# An antibody Fv against an Exiguobacterium phosphotransferase

The target is a phosphotransferase family protein from Exiguobacterium, or possibly one domain of it. The site spans a helix face, a neighbouring pair of strands with an acidic turn, and a nearby loop.

Target sequence: MNKEKTGATATVMTISDERVRKYFQASIEKQRITQEFRMLEELERTAIPTPNVYAVELEDSPFIEMQRVDGSELLELFEPERITDFLNAFATLHQRIHQQQSRVAPEWYDVTEHKIRHLSLELRLKAERLLQTLYVPQQQGLLHGDFHFQNILVTADETFVVIDWHDATTGPPIADVARTLLLLRTAGETTVYLSLIHISEPTR

Starting Fv: VH: DVQLKQSGSSLVQPSQSLSVTCTVSGFPLVLHNIHWVRQSPGKGLEWLGVIRPLGSIRYNAAFISRLSITKDNSKSQVFFKMNSLQARDTAIYYCARGHGRGSGFSAMDYWGQGTSVTVSS VL: DIQVTQTPSSLSASLGGKVTITCKTSQDKNNVVAWYQHKPGKGPRLLIHYASYLEPGIPSRFSGSGSGRDYSFSISNLEPEDIATYYCLQGRRLATFGGGTKLEIK

Co-folded model of the target and the binder:
């Protein structure tokens, strides 16, 4: 069972039992919509469960048409007695993503360097130094960029389908783990401390 | 490098139990369904049940009273036990990995080598 | 508990020919149907999943189609190695094999 999601960038609408359309706000650049579509096309050829994609429309009311995933958000299935398997599945899925190579996703370093150019000079210089010290050229893989409990749908056969690939990059997995850690700490959920305990296990 | 390796007994007396261990490698057990299927003479293939990633189980109704499927994700092992065997339970028993994409429940892409079980009368 | 009717139960055909096997269910399965090849002394081999998606390494002369309650599986340009028993498997939460179709080549 998928929830309808209305976010800052898009609204998801069900058009049949098997299909949805993700409609983008007019302010979203067409290049970004095309990038997400191509990312999903590439992922169809991998072992990572993702929605299949069927079409992209860039004019007037831009959308991506994709498979409707009949499932629940992973967090909705949280039960205390299943916590270890729940978090093991979450961490293992993230690691499996990092083992993929992508020809479509942009370079993490380039994306990050572009983002820090908009900071004040003092902050930019500090951020550039940190970026250099965090660069790990030996370990490159696919990064999700927004990996958290609400971006995983669990089907009736317990397939864990990963959605919202709009922030995907290629780069060091530790950057993606750090991003997920930050996202879970700031989510405002009743289980924040529990998430902190269990995140430390998947990075090894 | 996906592999499912089966163990267990091959000769069973009537009313005894069958135990088979399926040890998997090359994929994370915690993310995949593992199905059990048997091939019997004259009946062909029968689906027996499935254990899902988070440990929930579904059994074929004809076998539910005498089947037990469990697993240990940390050891990458799935355990199959069937009680009260009779001569008609003579078959080859398989574990199989569920296909990992979406609505592929009925698709099993990798199979164990099989455990041949004879129930002497 | 889904009833699955697979027809025919046996089939005899010539090399180079084409055969079609059907699988009917008691309920609409939304294409959650797989087709298997089973040869004596070997384990089952998945050929097709989700009604029509050919597995990697399977020749294109194998095909599947259908929707709802009615599904078909075909082999064109029959070869000697195609001698086997073929099964459909249907289900979303529980699964049921069809009765099988034994293919012989005359």
């Amino acid at each position: 069972m998928n929830k309808e999601k209305t976010g800052a960038t898009a609204t998801v609408m069900t058009i049949s039992d098997e299909r949805v359309r993700k409609y983008f706000q007019a302010s979203i650049e067409k290049q970004r919509i095309t990038q997400e579509f191509r990312m999903l096309e590439e992922l169809e050829r991998t072992a990572i469960p993702t929605p299949n994609v069927y079409a992209v429309e860039l004019e007037d009311s831009p959308f991506i048409e994709m498979q409707r995933v009949d499932g629940s958000e992973l967090l909705e299935l949280f039960e205390p007695e299943r916590i270890t398997d729940f978090l093991n599945a979450f961490a293992t899925l993230h690691q499996r993503i990092h083992q993929q190579q992508s020809r479509v996703a942009p370079e993490w370093y380039d994306v990050t360097e572009h983002k820090i150019r908009h900071l004040s000079l003092e902050l930019r210089l500090k951020a550039e130094r940190l970026l250099q010290t965090l660069y790990v050229p030996q370990q490159q893989g696919l990064l999700h960029g927004d990996f958290h409990f609400q971006n995983i749908l669990v089907t009736a056969d317990e397939t864990f389908v990963v959605i919202d690939w709009h922030d995907a990059t290629t780069g060091p997995p530790i950057a993606d783990v750090a991003r997920t850690l930050l996202l879970l700490r700031t989510a405002g959920e009743t289980t924040v401390y529990l998430s902190l305990i269990h995140i430390s296990e998947p990075t090894r | 490098d996906v592999q499912l390796k089966q163990s267990g007994s091959s000769l069973v007396q009537p009313s005894q139990s069958l135990s088979v261990t399926c040890t998997v490698s090359g994929f994370p057990l915690v993310l995949h369904n593992i199905h059990w299927v048997r091939q019997s003479p004259g009946k062909g293939l029968e689906w027996l049940g499935v254990i899902r990633p988070l440990g929930s189980i579904r059994y074929n109704a004809a076998f539910i009273s005498r089947l037990s499927i469990t697993k240990d994700n940390s050891k990458s092992q799935v355990f199959f036990k069937m009680n009260s065997l009779q001569a008609r339970d003579t078959a080859i028993y398989y574990c199989a990995r569920g296909h990992g994409r979406g609505s592929g429940f009925s698709a099993m892409d990798y199979w164990g080598q099989g455990t041949s079980v004879t129930v002497s009368s | 508990d889904i009833q699955v009717t697979q027809t025919p139960s046996s089939l005899s055909a010539s090399l180079g020919g084409k055969v079609t096997i059907t699988c009917k269910t008691s309920q609409d399965k939304n294409n959650v149907v797989a087709w298997y090849q089973h040869k004596p002394g070997k384990g089952p081999r998945l050929l097709i999943h989700y009604a029509s998606y050919l597995e990697p390494g399977i020749p294109s002369r194998f095909s599947g189609s259908g929707s709802g309650r009615d599904y078909s599986f075909s082999i064109s340009n029959l070869e000697p190695e195609d001698i086997a028993t073929y099964y459909c498997l249907q289900g979303r939460r529980l699964a049921t094999f069809g009765g099988g179709t034994k293919l012989e080549i005359k």

All structures and outcomes here are computed rather than measured, so the predicted effects on binding may be mistaken.

Numbering is sequential along each chain, with no antibody scheme applied. Binder residues are marked VH or VL, and unmarked residues belong to the target. Each step mutates the baseline, the best design so far, and is compared with it.

## CDR-H2 and the loops beside it

What happens with VH Leu54Lys?

Result: The variant is inferior by the score. VH Leu54 rests against Glu158 and Phe160, and its backbone hydrogen-bonds to Glu158. With lysine, the complex cannot be modelled reliably. Despite the nearby acid, a flexible, charged side chain may be a poor substitute for hydrophobic cover over Phe160.

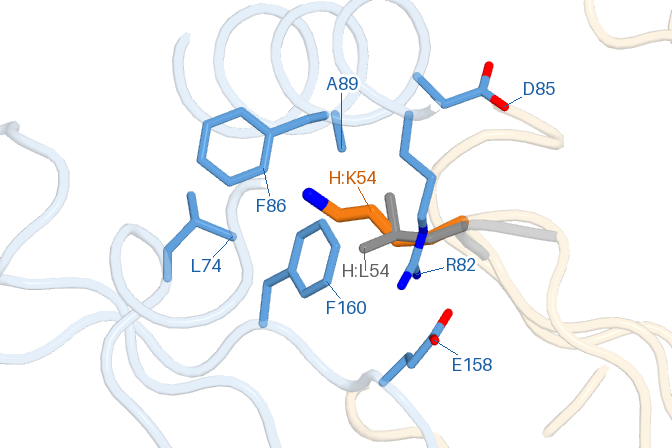
VH Leu54Lys is overlaid on the earlier pose near Arg82, Glu158 and Phe160, with the old side chain gray, the new one orange and target residues blue. Each close-up shows one of several predicted models, with close polar atoms joined by dashes; the description keeps to bonds found in a majority of the models.

How do VH Val30Tyr and VH Gly102Thr fare together?

Result: By the score, the pair is inferior. VH Val30, in CDR-H1, lies against Asn88, Ala89 and Thr92 on the helix, while VH Gly102, in CDR-H3, grazes Asp157 and Thr159. Both mutations add bulk, but the variant's placement is uncertain and neither can be blamed alone.

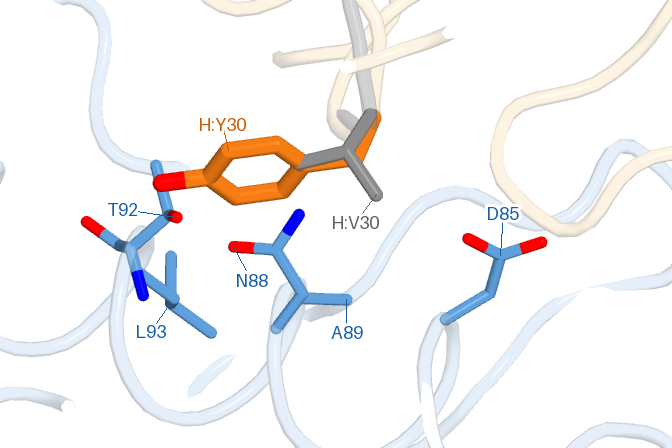
VH Val30Tyr is overlaid on the earlier pose beside Asp85, Asn88, Ala89 and Thr92.

What does VH Ser56Asn do?

Result: It is inferior by the score. VH Ser56 hydrogen-bonds to Glu158, and no dependable binding geometry emerges with asparagine. An amide can also donate hydrogen bonds, so the serine's short reach may be what suits this spot.

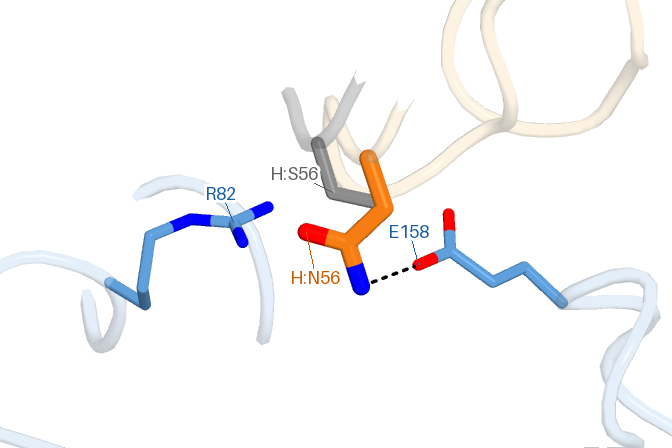
VH Ser56Asn is shown with Arg82 and Glu158.

What about VH Leu54Ile with VH Ser56Tyr?

Result: The score rates this combination inferior, and its position on the target is unresolved. Isoleucine stays hydrophobic but branches closer to the backbone, which could alter the fit against Glu158 and Phe160. Tyrosine carries its hydroxyl much farther out than the serine that bonds to Glu158. Either could be responsible.

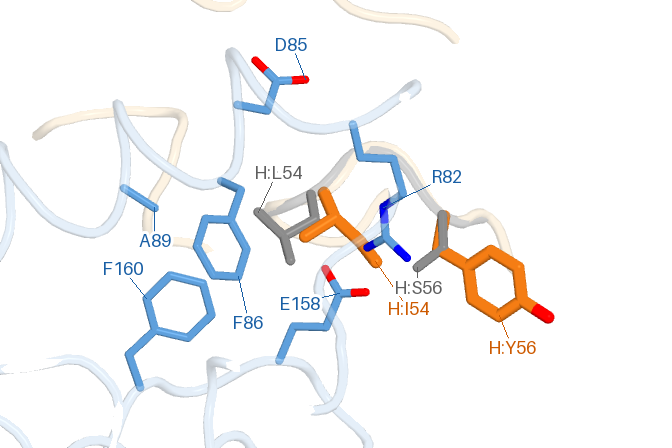
VH Leu54Ile and VH Ser56Tyr are overlaid on the earlier pose near Arg82, Glu158 and Phe160.

How does VH Leu54Asn do alongside VH Phe105Leu?

Result: This design is inferior by the score, so the starting Fv remains the baseline. Asparagine puts a polar group where leucine covers Phe160, whereas VH Phe105 has only a glancing contact with Asp157. That makes VH position 54 the likelier cause, though the mutations are not separated and no trustworthy model shows the new contacts.

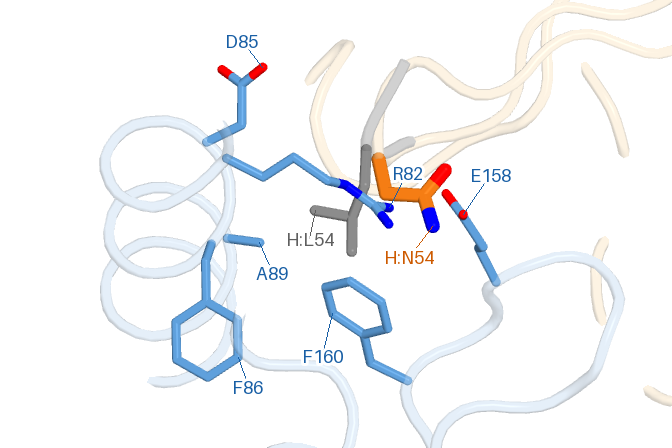
VH Leu54Asn is overlaid on the earlier pose among Phe86, Ala89, Glu158 and Phe160.

## CDR-H3 and the helix face

What follows from VH Gly100Thr and VH Gly102Ala?

Result: The pair is far superior by the score and becomes the baseline. VH Thr100 keeps the glycine's light contact with Pro49 and Thr159 and also brushes Ala47. VH Ala102 settles against Val161, whereas the glycine only skims Asp157 and Thr159.

The gain comes despite lost hydrogen bonds, from VH Arg52 to the Ala156 backbone and from VH Arg101 to the Thr50 and Asn52 side chains. The new hydrophobic contact may help, and replacing two glycines may stiffen CDR-H3, but the credit belongs to the pair.

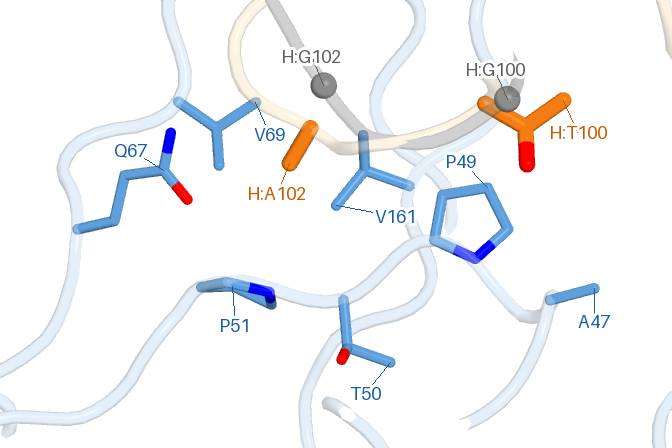
VH Gly100Thr and VH Gly102Ala are shown with Ala47, Pro49 and Val161.

Where does VH Val30Tyr with VH Ser56Lys lead?

Result: The variant proves inferior by the score. VH Tyr30 hydrogen-bonds to Asn88 and reaches Asp85 but gives up Thr92. VH Lys56 trades the serine's bond to Glu158 for a salt bridge with Glu79, and presses against Arg82, another positive charge.

VH Arg52 and VH Arg101 gain hydrogen bonds, while VH Pro53 leaves Phe160 and VH Ala102 leaves Val161. Repulsion and lost hydrophobic contact may outweigh the new polar bonds.

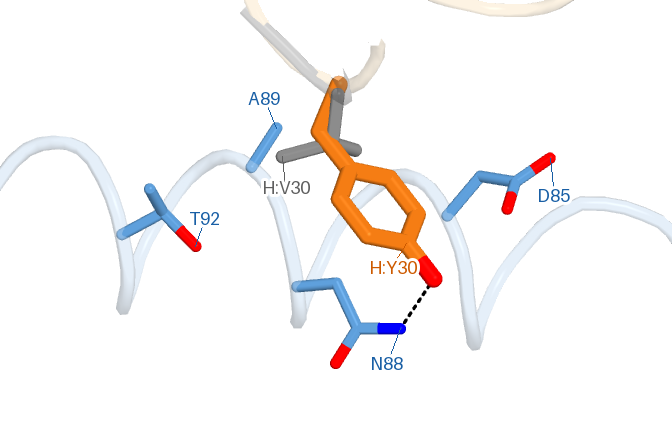
VH Val30Tyr is shown with Asp85, Asn88, Ala89 and Thr92.

What is the effect of VH Leu31Gly?

Result: By the score it is far inferior. VH Leu31 nestles among Ala89, Thr92, Leu93 and Phe160, bridging helix and strand. With glycine, the Fv has no convincing placement. This single mutation suggests that the leucine is a hydrophobic anchor.

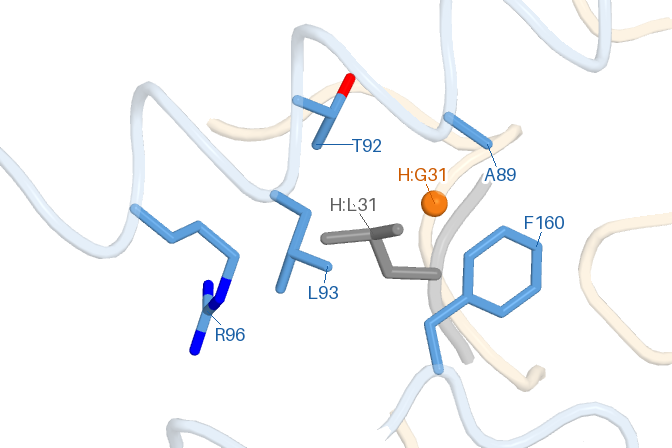
VH Leu31Gly is shown with Ala89, Thr92, Leu93 and Phe160.

## Around Asp157 and Glu158

How does VH Phe105His compare?

Result: It is superior by the score and is carried forward. Like the phenylalanine, the histidine makes only marginal contact with Asp157. Elsewhere, VH Arg52 forms a salt bridge with Asp157, VH Thr100 closes on Ala47, and VH Arg101 regains its bond to the Thr50 side chain. A polar ring may suit the acidic turn, but the visible gains are indirect.

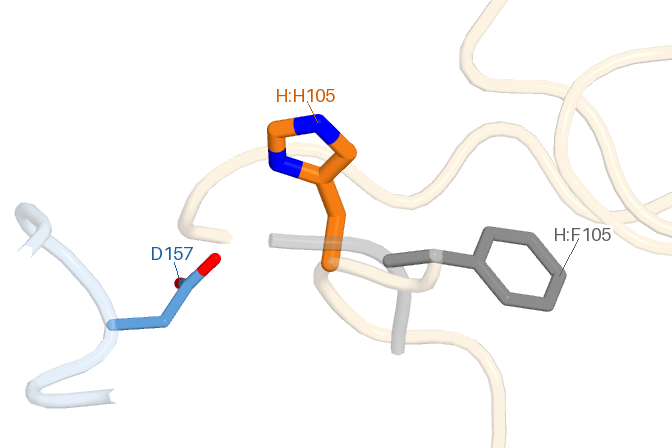
VH Phe105His is shown with Asp157.

What comes of VH Asn33Gly and VH Arg52Trp?

Result: The design is about level by the score, and the baseline stays. VH Gly33 loses the asparagine's hydrogen bond to the Asp157 backbone. VH Trp52 lies against Asp157 and Glu158 as the arginine does, without the salt bridge. Contacts of VH Pro53 with Phe160 and VH Thr100 with Ala47 also lapse. These losses do not explain the tie, though the broad ring may compensate.

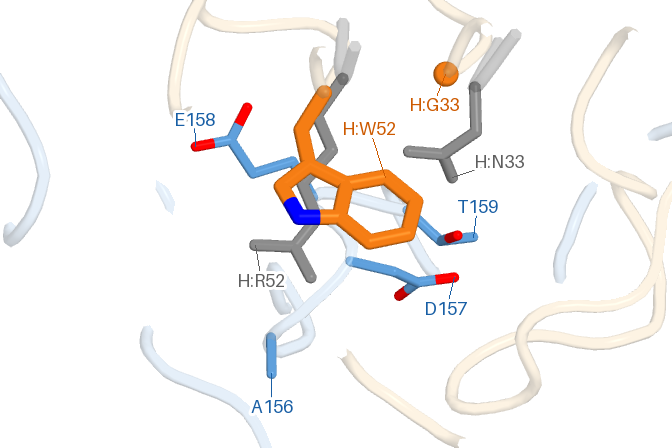
VH Arg52Trp and VH Asn33Gly are shown with Ala156, Asp157, Glu158 and Thr159.

What do VH Val30Ile and VH Pro53Ala bring?

Result: Together they are superior by the score and form the new baseline. VH Ile30 keeps the valine's contacts with Asn88, Ala89 and Thr92 and extends to Asp85. VH Ala53 stays on Phe160 but drops the proline's contact with Glu158. The VH Gly55 backbone gains a hydrogen bond to Glu158, while VH Thr100 eases away from Ala47.

Fuller coverage of the helix could help, as could a CDR-H2 freed from proline's constraint. Their shares are unknown.

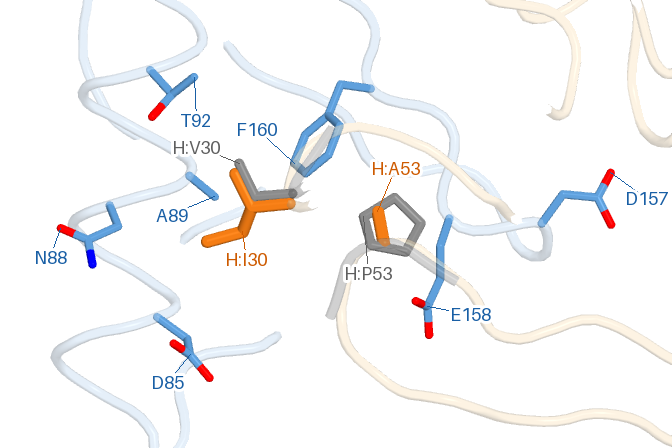
VH Val30Ile and VH Pro53Ala are shown with Asp85, Asn88, Ala89, Thr92, Glu158 and Phe160.

And VH Arg52Tyr with VH Leu54Trp?

Result: The score is essentially unchanged, so neither is kept. VH Tyr52 retains contact with Asp157 and Glu158 but loses the salt bridge. VH Trp54 preserves the backbone bonds that the leucine now makes to Arg82 and Glu158. It leaves Phe160 and spreads over Leu77, Arg82, Asp85 and Phe86.

VL Arg92 gains a salt bridge with Glu18 and VH Thr100 returns to Ala47, but VH Ile30 loses Thr92. Gains and losses may roughly cancel.

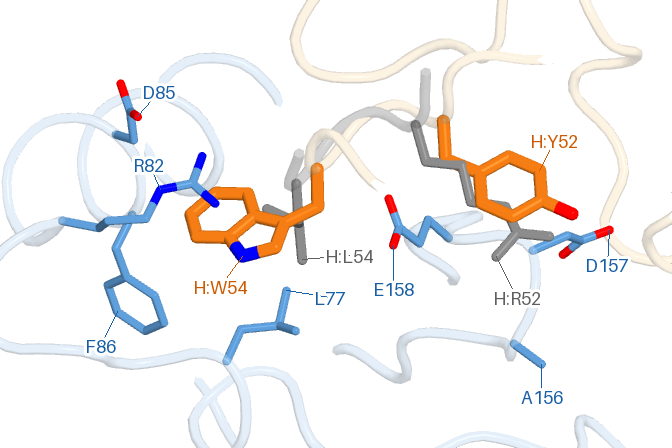
VH Leu54Trp and VH Arg52Tyr are shown with Leu77, Arg82, Phe86, Asp157 and Glu158.

## Contacts from CDR-H1, CDR-L3 and CDR-H3

What happens when VH Leu31Phe accompanies VL Arg93Ile?

Result: The pair is far inferior by the score, and the model cannot place it with confidence. Phenylalanine may be too large for the leucine's niche among Ala89, Thr92, Leu93 and Phe160. VL Arg93 bonds to Asp157 through its backbone, which isoleucine could also do, but the mutation removes a positive charge near that acid. Both may contribute.

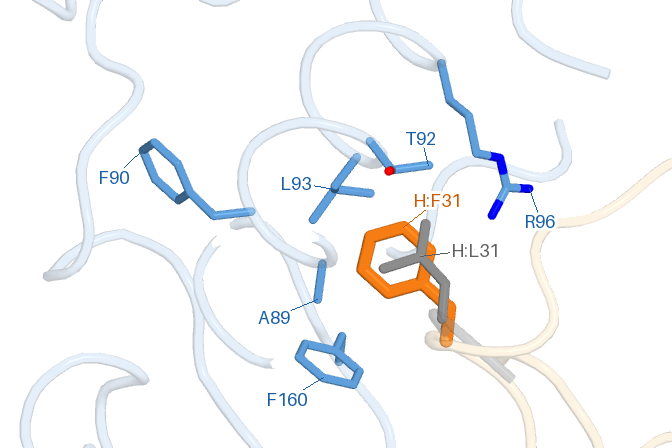
VH Leu31Phe is shown with Ala89, Thr92, Leu93 and Phe160.

How do VH Thr100Asn and VH Ser103Gly turn out?

Result: They are far inferior by the score. VH Asn100 brushes Ala47, Pro49 and Thr159 just as threonine does. VH Gly103 loses the serine's hydrogen bond to Asn52 and only skims Gln67.

Also lost are the VH Arg52 salt bridge with Asp157 and the baseline's hydrogen bonds from VH His105 to Asp157 and from VH Arg101 to the Leu43 backbone. Such scattered losses suggest that CDR-H3 shifts or loosens, though neither mutation is tested alone.

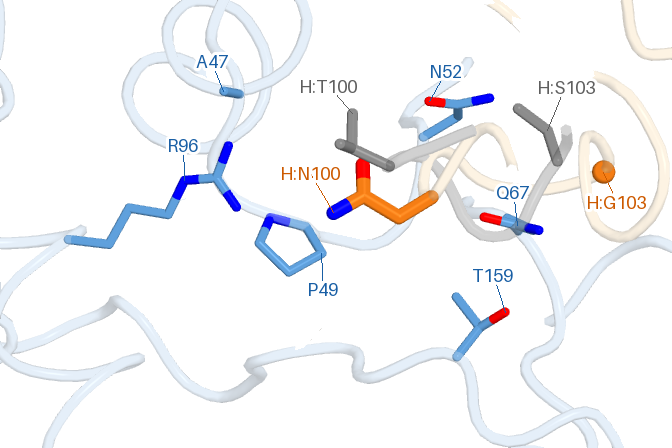
VH Thr100Asn and VH Ser103Gly are shown with Ala47, Pro49, Asn52, Gln67 and Thr159.

## The interface as a whole

The best design carries VH Val30Ile, Pro53Ala, Gly100Thr, Gly102Ala and Phe105His. It is far superior to the start by the score, and its predicted interface is moderately confident.

Final Fv: VH: DVQLKQSGSSLVQPSQSLSVTCTVSGFPLILHNIHWVRQSPGKGLEWLGVIRALGSIRYNAAFISRLSITKDNSKSQVFFKMNSLQARDTAIYYCARGHTRASGHSAMDYWGQGTSVTVSS VL: DIQVTQTPSSLSASLGGKVTITCKTSQDKNNVVAWYQHKPGKGPRLLIHYASYLEPGIPSRFSGSGSGRDYSFSISNLEPEDIATYYCLQGRRLATFGGGTKLEIK

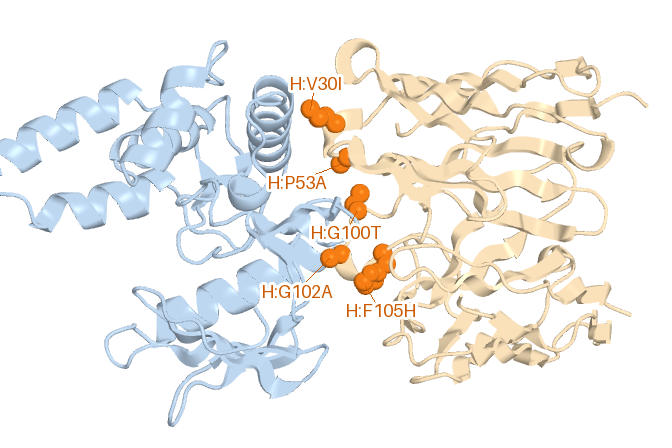
The final complex shows the target in pale blue, the binder in pale orange and the side chains that differ from the start as orange spheres.

What does this target want from a binder?

The predictions favor a hydrophobic core, with VH Leu31 between the helix and Phe160, flanked by VH Ile30 and Ala53. VH position 54 suits leucine, and tryptophan is tolerated alongside VH Tyr52.

Around Asp157 and Glu158, they favor a short hydroxyl at VH position 56 and histidine at VH 105. VH Arg52 supplies a salt bridge, although paired mutations that put an aromatic ring there hold level. In CDR-H3, they favor VH Thr100 with Ala102, retaining VH Arg101 and Ser103 for hydrogen bonds to the loop from Ile48 to Asn52.

The clearest predicted penalties are glycine at VH 31, lysine at VH 54 and asparagine at VH 56. Evidence from paired mutations also cautions against aromatic rings at VH 30 or 31, long side chains at VH 56, and combining VH Asn100 with Gly103.